Scientist: How does a minibinder grip a site where arginines and a glutamate lie among exposed aromatic and aliphatic side chains? The target is an HTH gntR-type domain-containing protein from a Deltaproteobacteria bacterium.

Target sequence: MERISLSEWVYFRLKKAIEGGAIKPGTRLMEVHLARKLGVSRTPVREALLRLVSEGCVKWVPFRGFYVRGEKDGGPLGPQGPARRSP

Starting binder: SEAEVEREARRIVAEVVPVEAVRRRVRELVRSLSDEEIVEELVDEYEEEVAEEALRRGLVREGDRDRWQPLLNALAEFHYANVDAVKAELAAQ

Structure prediction before any mutation:
Amino acid sequence: MERISLSEWVYFRLKKAIEGGAIKPGTRLMEVHLARKLGVSRTPVREALLRLVSEGCVKWVPFRGFYVRGEKDGGPLGPQGPARRSP
Amino acid sequence: SEAEVEREARRIVAEVVPVEAVRRRVRELVRSLSDEEIVEELVDEYEEEVAEEALRRGLVREGDRDRWQPLLNALAEFHYANVDAVKAELAAQ
Repeated sequence: MERISLSEWVYFRLKKAIEGGAIKPGTRLMEVHLARKLGVSRTPVREALLRLVSEGCVKWVPFRGFYVRGEKDGGPLGPQGPARRSP
Repeated sequence: SEAEVEREARRIVAEVVPVEAVRRRVRELVRSLSDEEIVEELVDEYEEEVAEEALRRGLVREGDRDRWQPLLNALAEFHYANVDAVKAELAAQ
């Protein structure tokens, strides 16, 4: 099995937590907090968060930073979306 | 450069956020709240003031994540550093 990068490791940890409900919609994701909690630097955390933003799981809000995209935000395609095709 | 933005962000936070008041609040809160809860309590309280000063100095602009994220990080680091300092102070007896 191929070794994954630290940013990929962080990404999978966060994605699993979000999809599994351990991190709820609307939760603020602070880079410094996650870095301390996961025992890594801020760089792999930022890379993971930006990837989650590109996938629509997380949004970046001016003045506030990263948030788990919530159902009341309508999500990428609204509350139900057209299909559950994204991981 | 990114290093220059981070340095100015830390300067703004240090100038805007009162360290003595933060540590006093941390001492009160460590009895009932986790580190995360303490920082969230304090970051929300001072966030507007830090943002206003950063805007006034031209460090940040609306929608510029590359400038805003270092500022938010600097504020969070400031608060965690003070939580760590208070906990070390209390543990040193």

Colleague: It has to suit both the charges and the greasy patches. All structures and outcomes here come from computation rather than measurement.

Scientist: What does D44->A do in the binder's third helix?

Colleague: Predicted binding is about the same, so the start remains the working design. Alanine gives up salt bridges to target R28 and R64 and only grazes R28. New packing, of binder V43 against target M30 and binder E47 against target R64, may compensate.

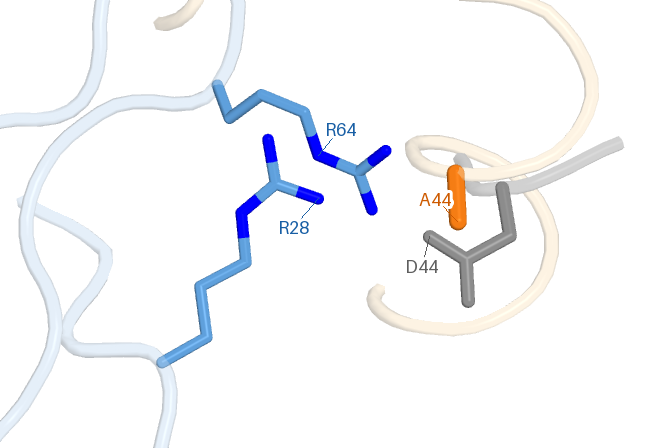
D44->A, with the old side chain gray, the new one orange, and target R28 and R64 blue. The close-ups each come from a single predicted structure, whose polar contacts are dashed; a bond that most other predictions lack is treated as absent in the text.

Scientist: And R65->N + E77->Q, in helix 4?

Colleague: That candidate comes out far behind in the prediction, with no reliable placement on the target. In the working design, R65 lies against target L50, W60 and F66, while E77 touches target V32 and pairs with target R42. Either mutation, or both, could be responsible.

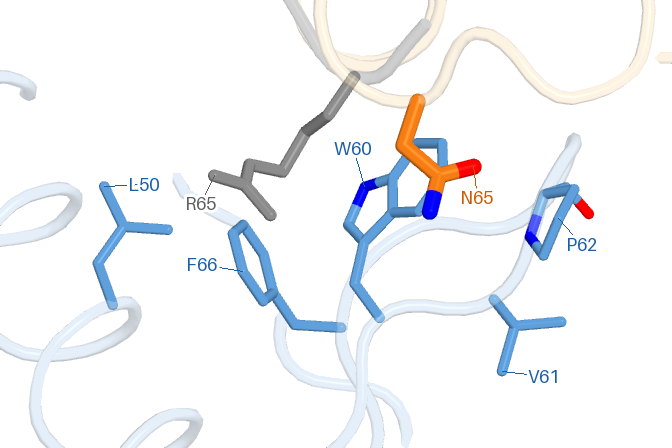
R65->N overlaid on the earlier pose, near target L50, W60 and F66.

Scientist: What about E47->I, in helix 3?

Colleague: The modelled interaction gets stronger, and this becomes the working design. Glutamate's salt bridges to target R28 and R64 give way to faint contact with target F63 and R64, which hardly explains a gain. Binder L72 also loses target F63, but binder V39 and E40 now reach target H33, so perhaps the helix settles better.

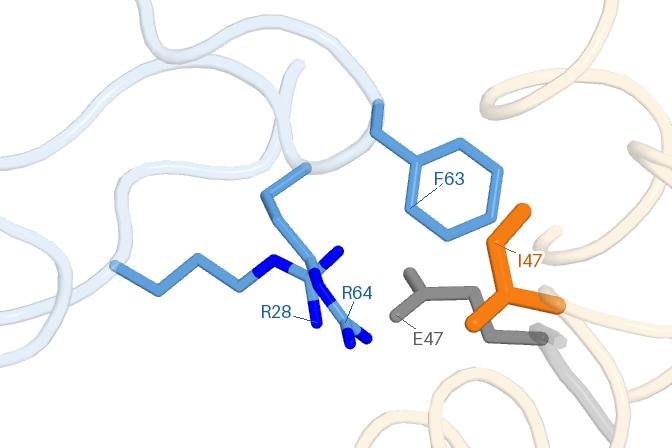
E47->I beside target R28, F63 and R64.

Scientist: How does N73->D fare in helix 4?

Colleague: Predicted binding is weaker, so asparagine stays. Its amide hydrogen-bonds to target E31, whereas aspartate puts a negative charge beside that glutamate. Aspartate gains a salt bridge to target R42, but binder E6 loses its own. Repulsion and the missing hydrogen bond probably tip the balance.

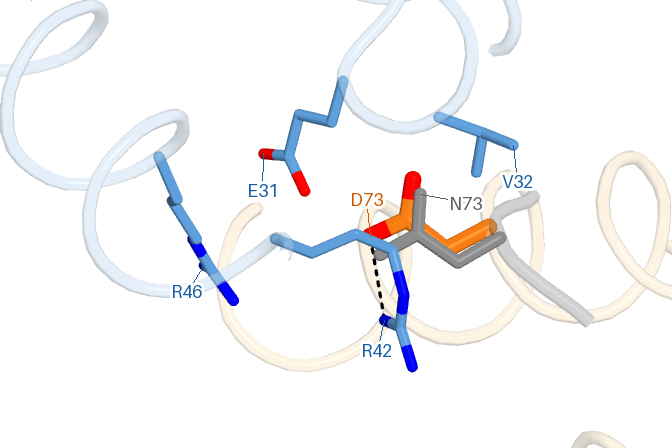
N73->D among target E31, V32, R42 and R46.

Scientist: Back in helix 3, what does I47->F do?

Colleague: The predicted effect is strongly negative, and no dependable bound arrangement emerges. Isoleucine, which stays, only brushes target F63 and R64. A rigid aromatic ring may not fit where glutamate and isoleucine do.

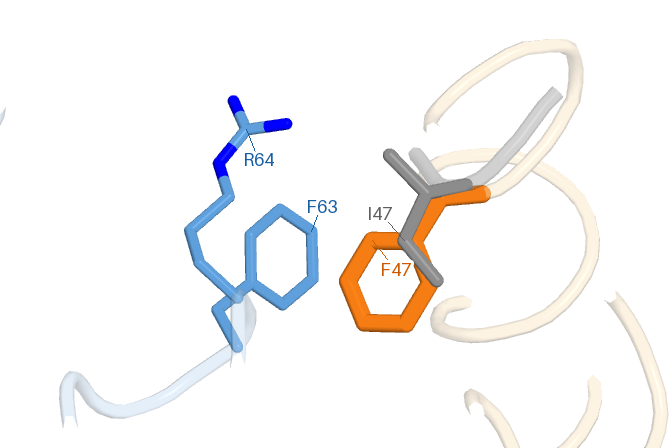
I47->F superimposed on the earlier pose, with target F63 and R64.

Scientist: What about E40->D + F78->R, in helices 3 and 4?

Colleague: The pair comes out ahead in the prediction, and both enter the working design. The shorter acid leaves target M30, keeps its hydrogen bond to target H33, and adds a salt bridge and a backbone hydrogen bond with target R28. Binder E6 loses its bridge to target R42. Neither residue at binder position 78 steadily touches the target, so D40 offers the more visible explanation, but their contributions aren't separated.

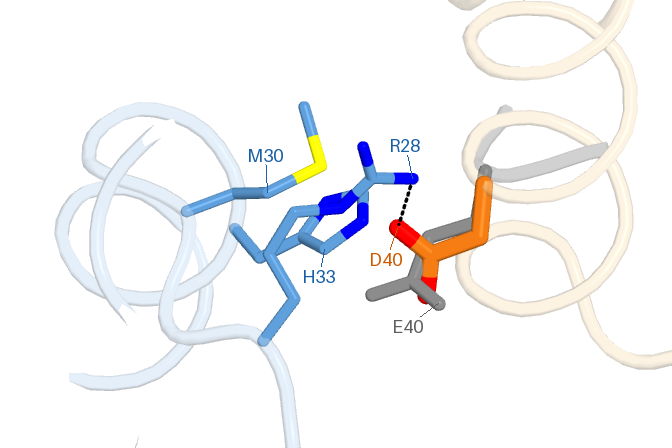
E40->D with target R28, M30 and H33.

Scientist: And R61->N, in the loop before helix 4?

Colleague: The prediction is essentially level, and R61 stays. Neither side chain makes lasting contact with the target. Binder R10 comes near the like-charged target R42, at no evident cost.

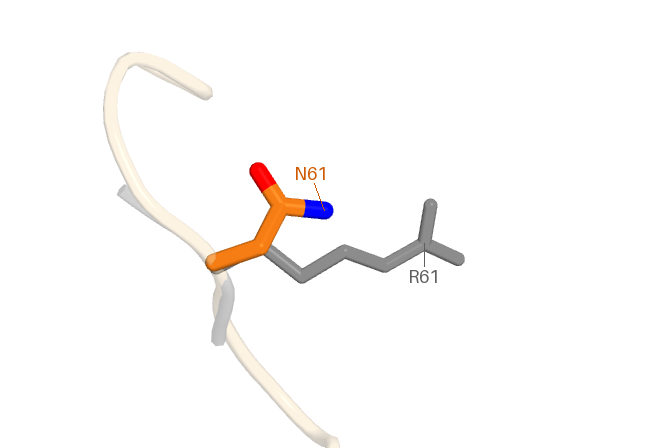
R61->N, with no target residue close enough to draw.

Scientist: What happens with A51->K + N73->D, in helices 3 and 4?

Colleague: The modelled interaction gets much weaker, and neither is kept. Lysine touches target F63 as alanine does. Aspartate bridges to target R42 and R46 but again faces target E31. Binder Q69 loses its hydrogen bond to that glutamate, binder D40 its backbone bond with target R28, and binder R65 its contact with target F66. This candidate alone can't apportion the loss.

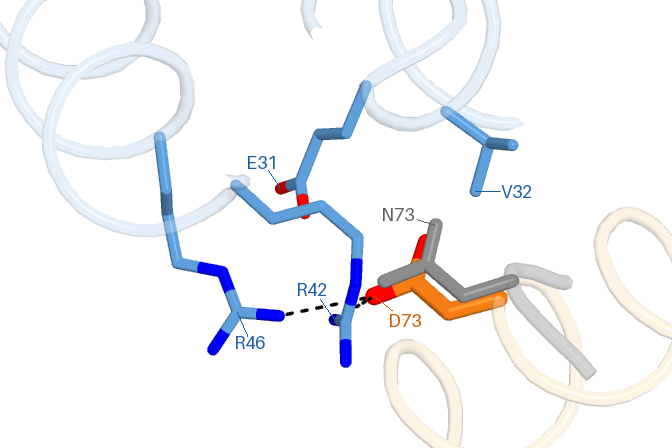
N73->D from this pair, with target E31, V32, R42 and R46.

Scientist: And A51->K alone?

Colleague: It is expected to be a weaker binder, though less so than the pair, and is dropped. Contact with target F63 persists, but binder D40 loses its backbone bond with target R28, and binder V43 leaves target M30. The long, positive side chain may nudge helix 3 out of place.

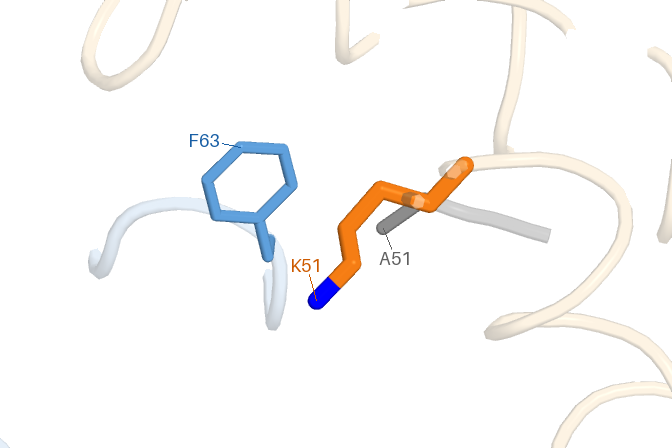
A51->K next to target F63.

Scientist: How about V26->I + N73->D, in helices 2 and 4?

Colleague: Predicted binding is far weaker, so both are discarded. Aspartate again trades a hydrogen bond with target E31 for like-charge proximity, despite pairing with target R42, and binder Q69 loses its hydrogen bond to target W60. Binder position 26 has no steady target contact either way, so any effect there is presumably indirect.

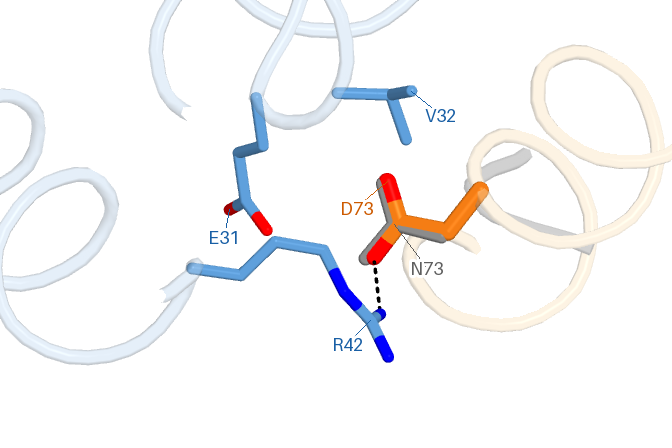
N73->D from this candidate, beside target E31, V32 and R42.

Scientist: What does R11->E do in helix 1?

Colleague: The predicted effect is neutral, leaving the working design unchanged. Neither residue engages the target consistently, which probably explains why reversing the charge is tolerated.

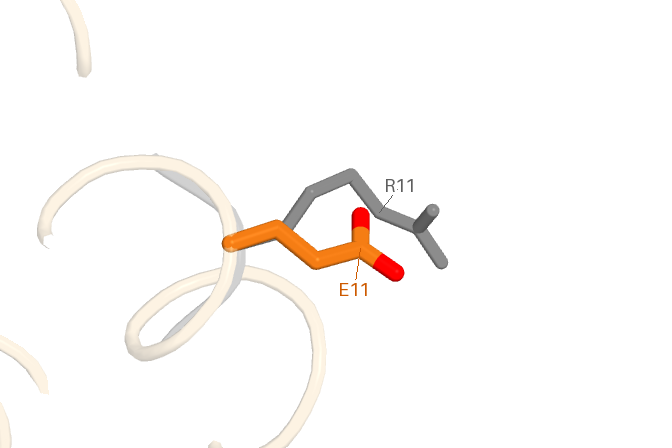
R11->E, with no target residue within drawing distance.

Scientist: And N73->D alone, on the current working design?

Colleague: It comes out behind in the prediction and is dropped. Bridges to target R42 and R46 apparently can't offset the charge beside target E31 and the lost bond from binder Q69 to target W60. The setback is smaller without V26->I, suggesting that mutation adds a cost in combination.

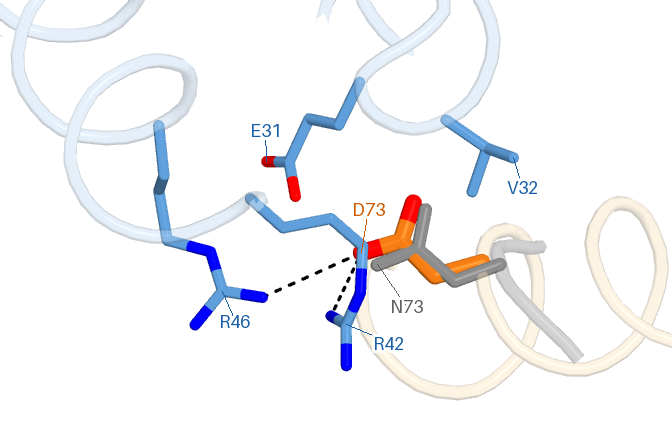
N73->D alone, surrounded by target E31, V32, R42 and R46.

Scientist: What about E2->D + E62->Q, in helix 1 and the loop before helix 4?

Colleague: The predicted effect is negative, so both glutamates stay. Binder E2 forms a salt bridge with target R46, and binder E62 rests against target F63. Neither replacement holds a steady contact, and either loss might matter.

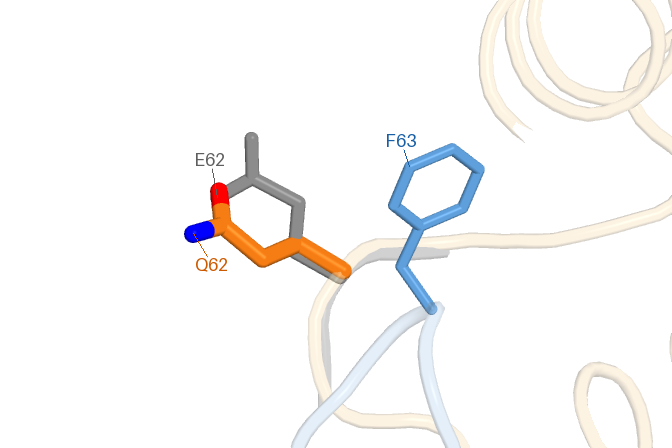
E62->Q near target F63.

Scientist: How does E48->D fare in helix 3?

Colleague: Predicted binding is stronger, and it joins the working design. Both acids form a salt bridge with target R64, and binder A51 loses contact with target F63, so the contacts don't explain the gain. The shorter side chain might hold that bridge with less flexibility to surrender.

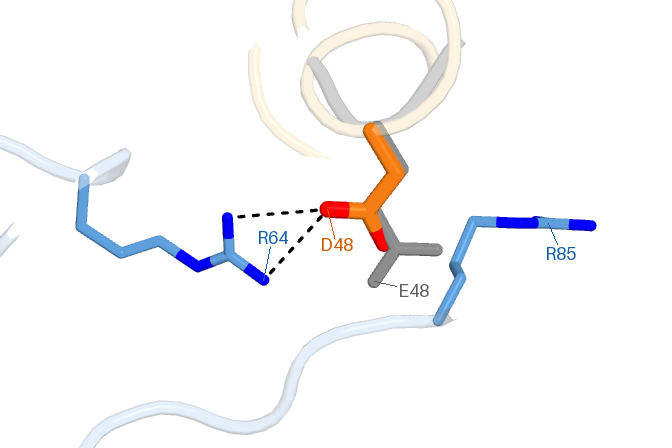
E48->D with target R64 and R85, the old binder overlaid on the new pose.

Scientist: And D44->G, in the same helix?

Colleague: The modelled interaction gets far weaker, so aspartate stays. Its bridge to target R28 disappears, along with binder D40's backbone bond there and the packing of binder I47 and L55 against target R64 and F63, respectively. Since alanine is tolerated in the starting design, glycine may be loosening the helix. The charge may also matter more now that binder E47 is gone.

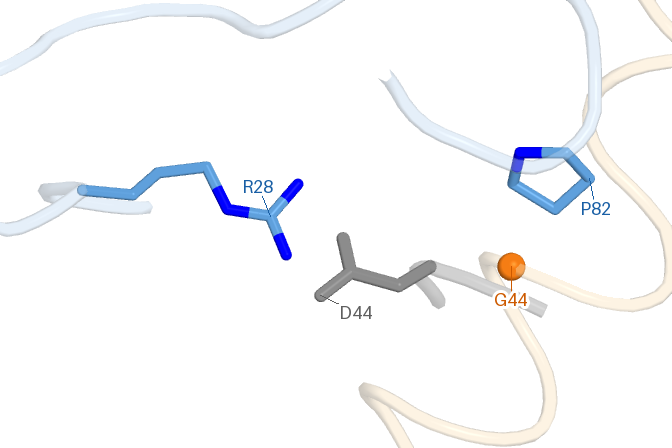
D44->G with target R28 and P82.

Scientist: What does R65->Y do in helix 4?

Colleague: This candidate is expected to be a weaker binder and isn't kept. Tyrosine retains arginine's contacts with target L50, W60 and F66, reaches target R46 and hydrogen-bonds to target E31. However, binder Q69 loses its hydrogen bond to that glutamate, binder D40 its backbone bond with target R28, and binder E62 its contact with target F63. The ring seems to gain contacts at other residues' expense.

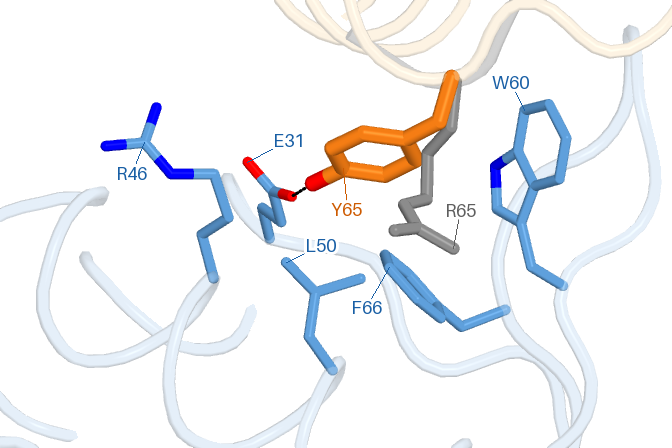
R65->Y amid target E31, R46, L50, W60 and F66.

Scientist: Which design is best overall?

Colleague: The one carrying E40->D + E47->I + E48->D + F78->R. It comes out far ahead of the start in the prediction, with a confidently modelled interface.

Its sequence: SEAEVEREARRIVAEVVPVEAVRRRVRELVRSLSDEEIVDELVDEYIDEVAEEALRRGLVREGDRDRWQPLLNALAERHYANVDAVKAELAAQ

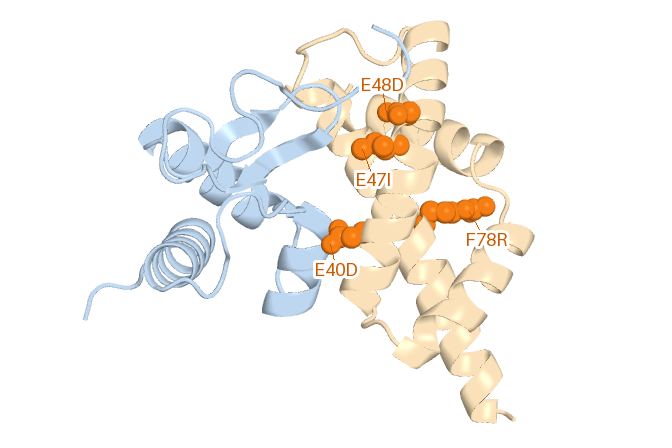
The final complex, target pale blue and binder pale orange, with side chains that differ from the start as orange spheres.

Scientist: So what does this target want from a binder?

Colleague: Along binder helix 3, the predictions favor short acids facing arginines: D40 and D44 toward target R28, and D48 toward target R64, although D40's benefit is seen only alongside R78. At binder position 47 they prefer isoleucine to glutamate or phenylalanine.

On helix 4, the model places the long R65 and aromatic W68 against the patch around target W60, with the amides Q69 and N73 hydrogen-bonding to target E31. Binder L72, A76 and Y80 cover target M30, V32 and H33, and binder D84 pairs with target R36. Of these helix 4 positions, only 65 and 73 are probed by mutation.

The predictions argue against aspartate at binder position 73, glycine at 44, phenylalanine at 47, lysine at 51 and tyrosine at 65. They favor preserving the hydrogen bonds around target E31 and R28 over adding contacts that disturb them.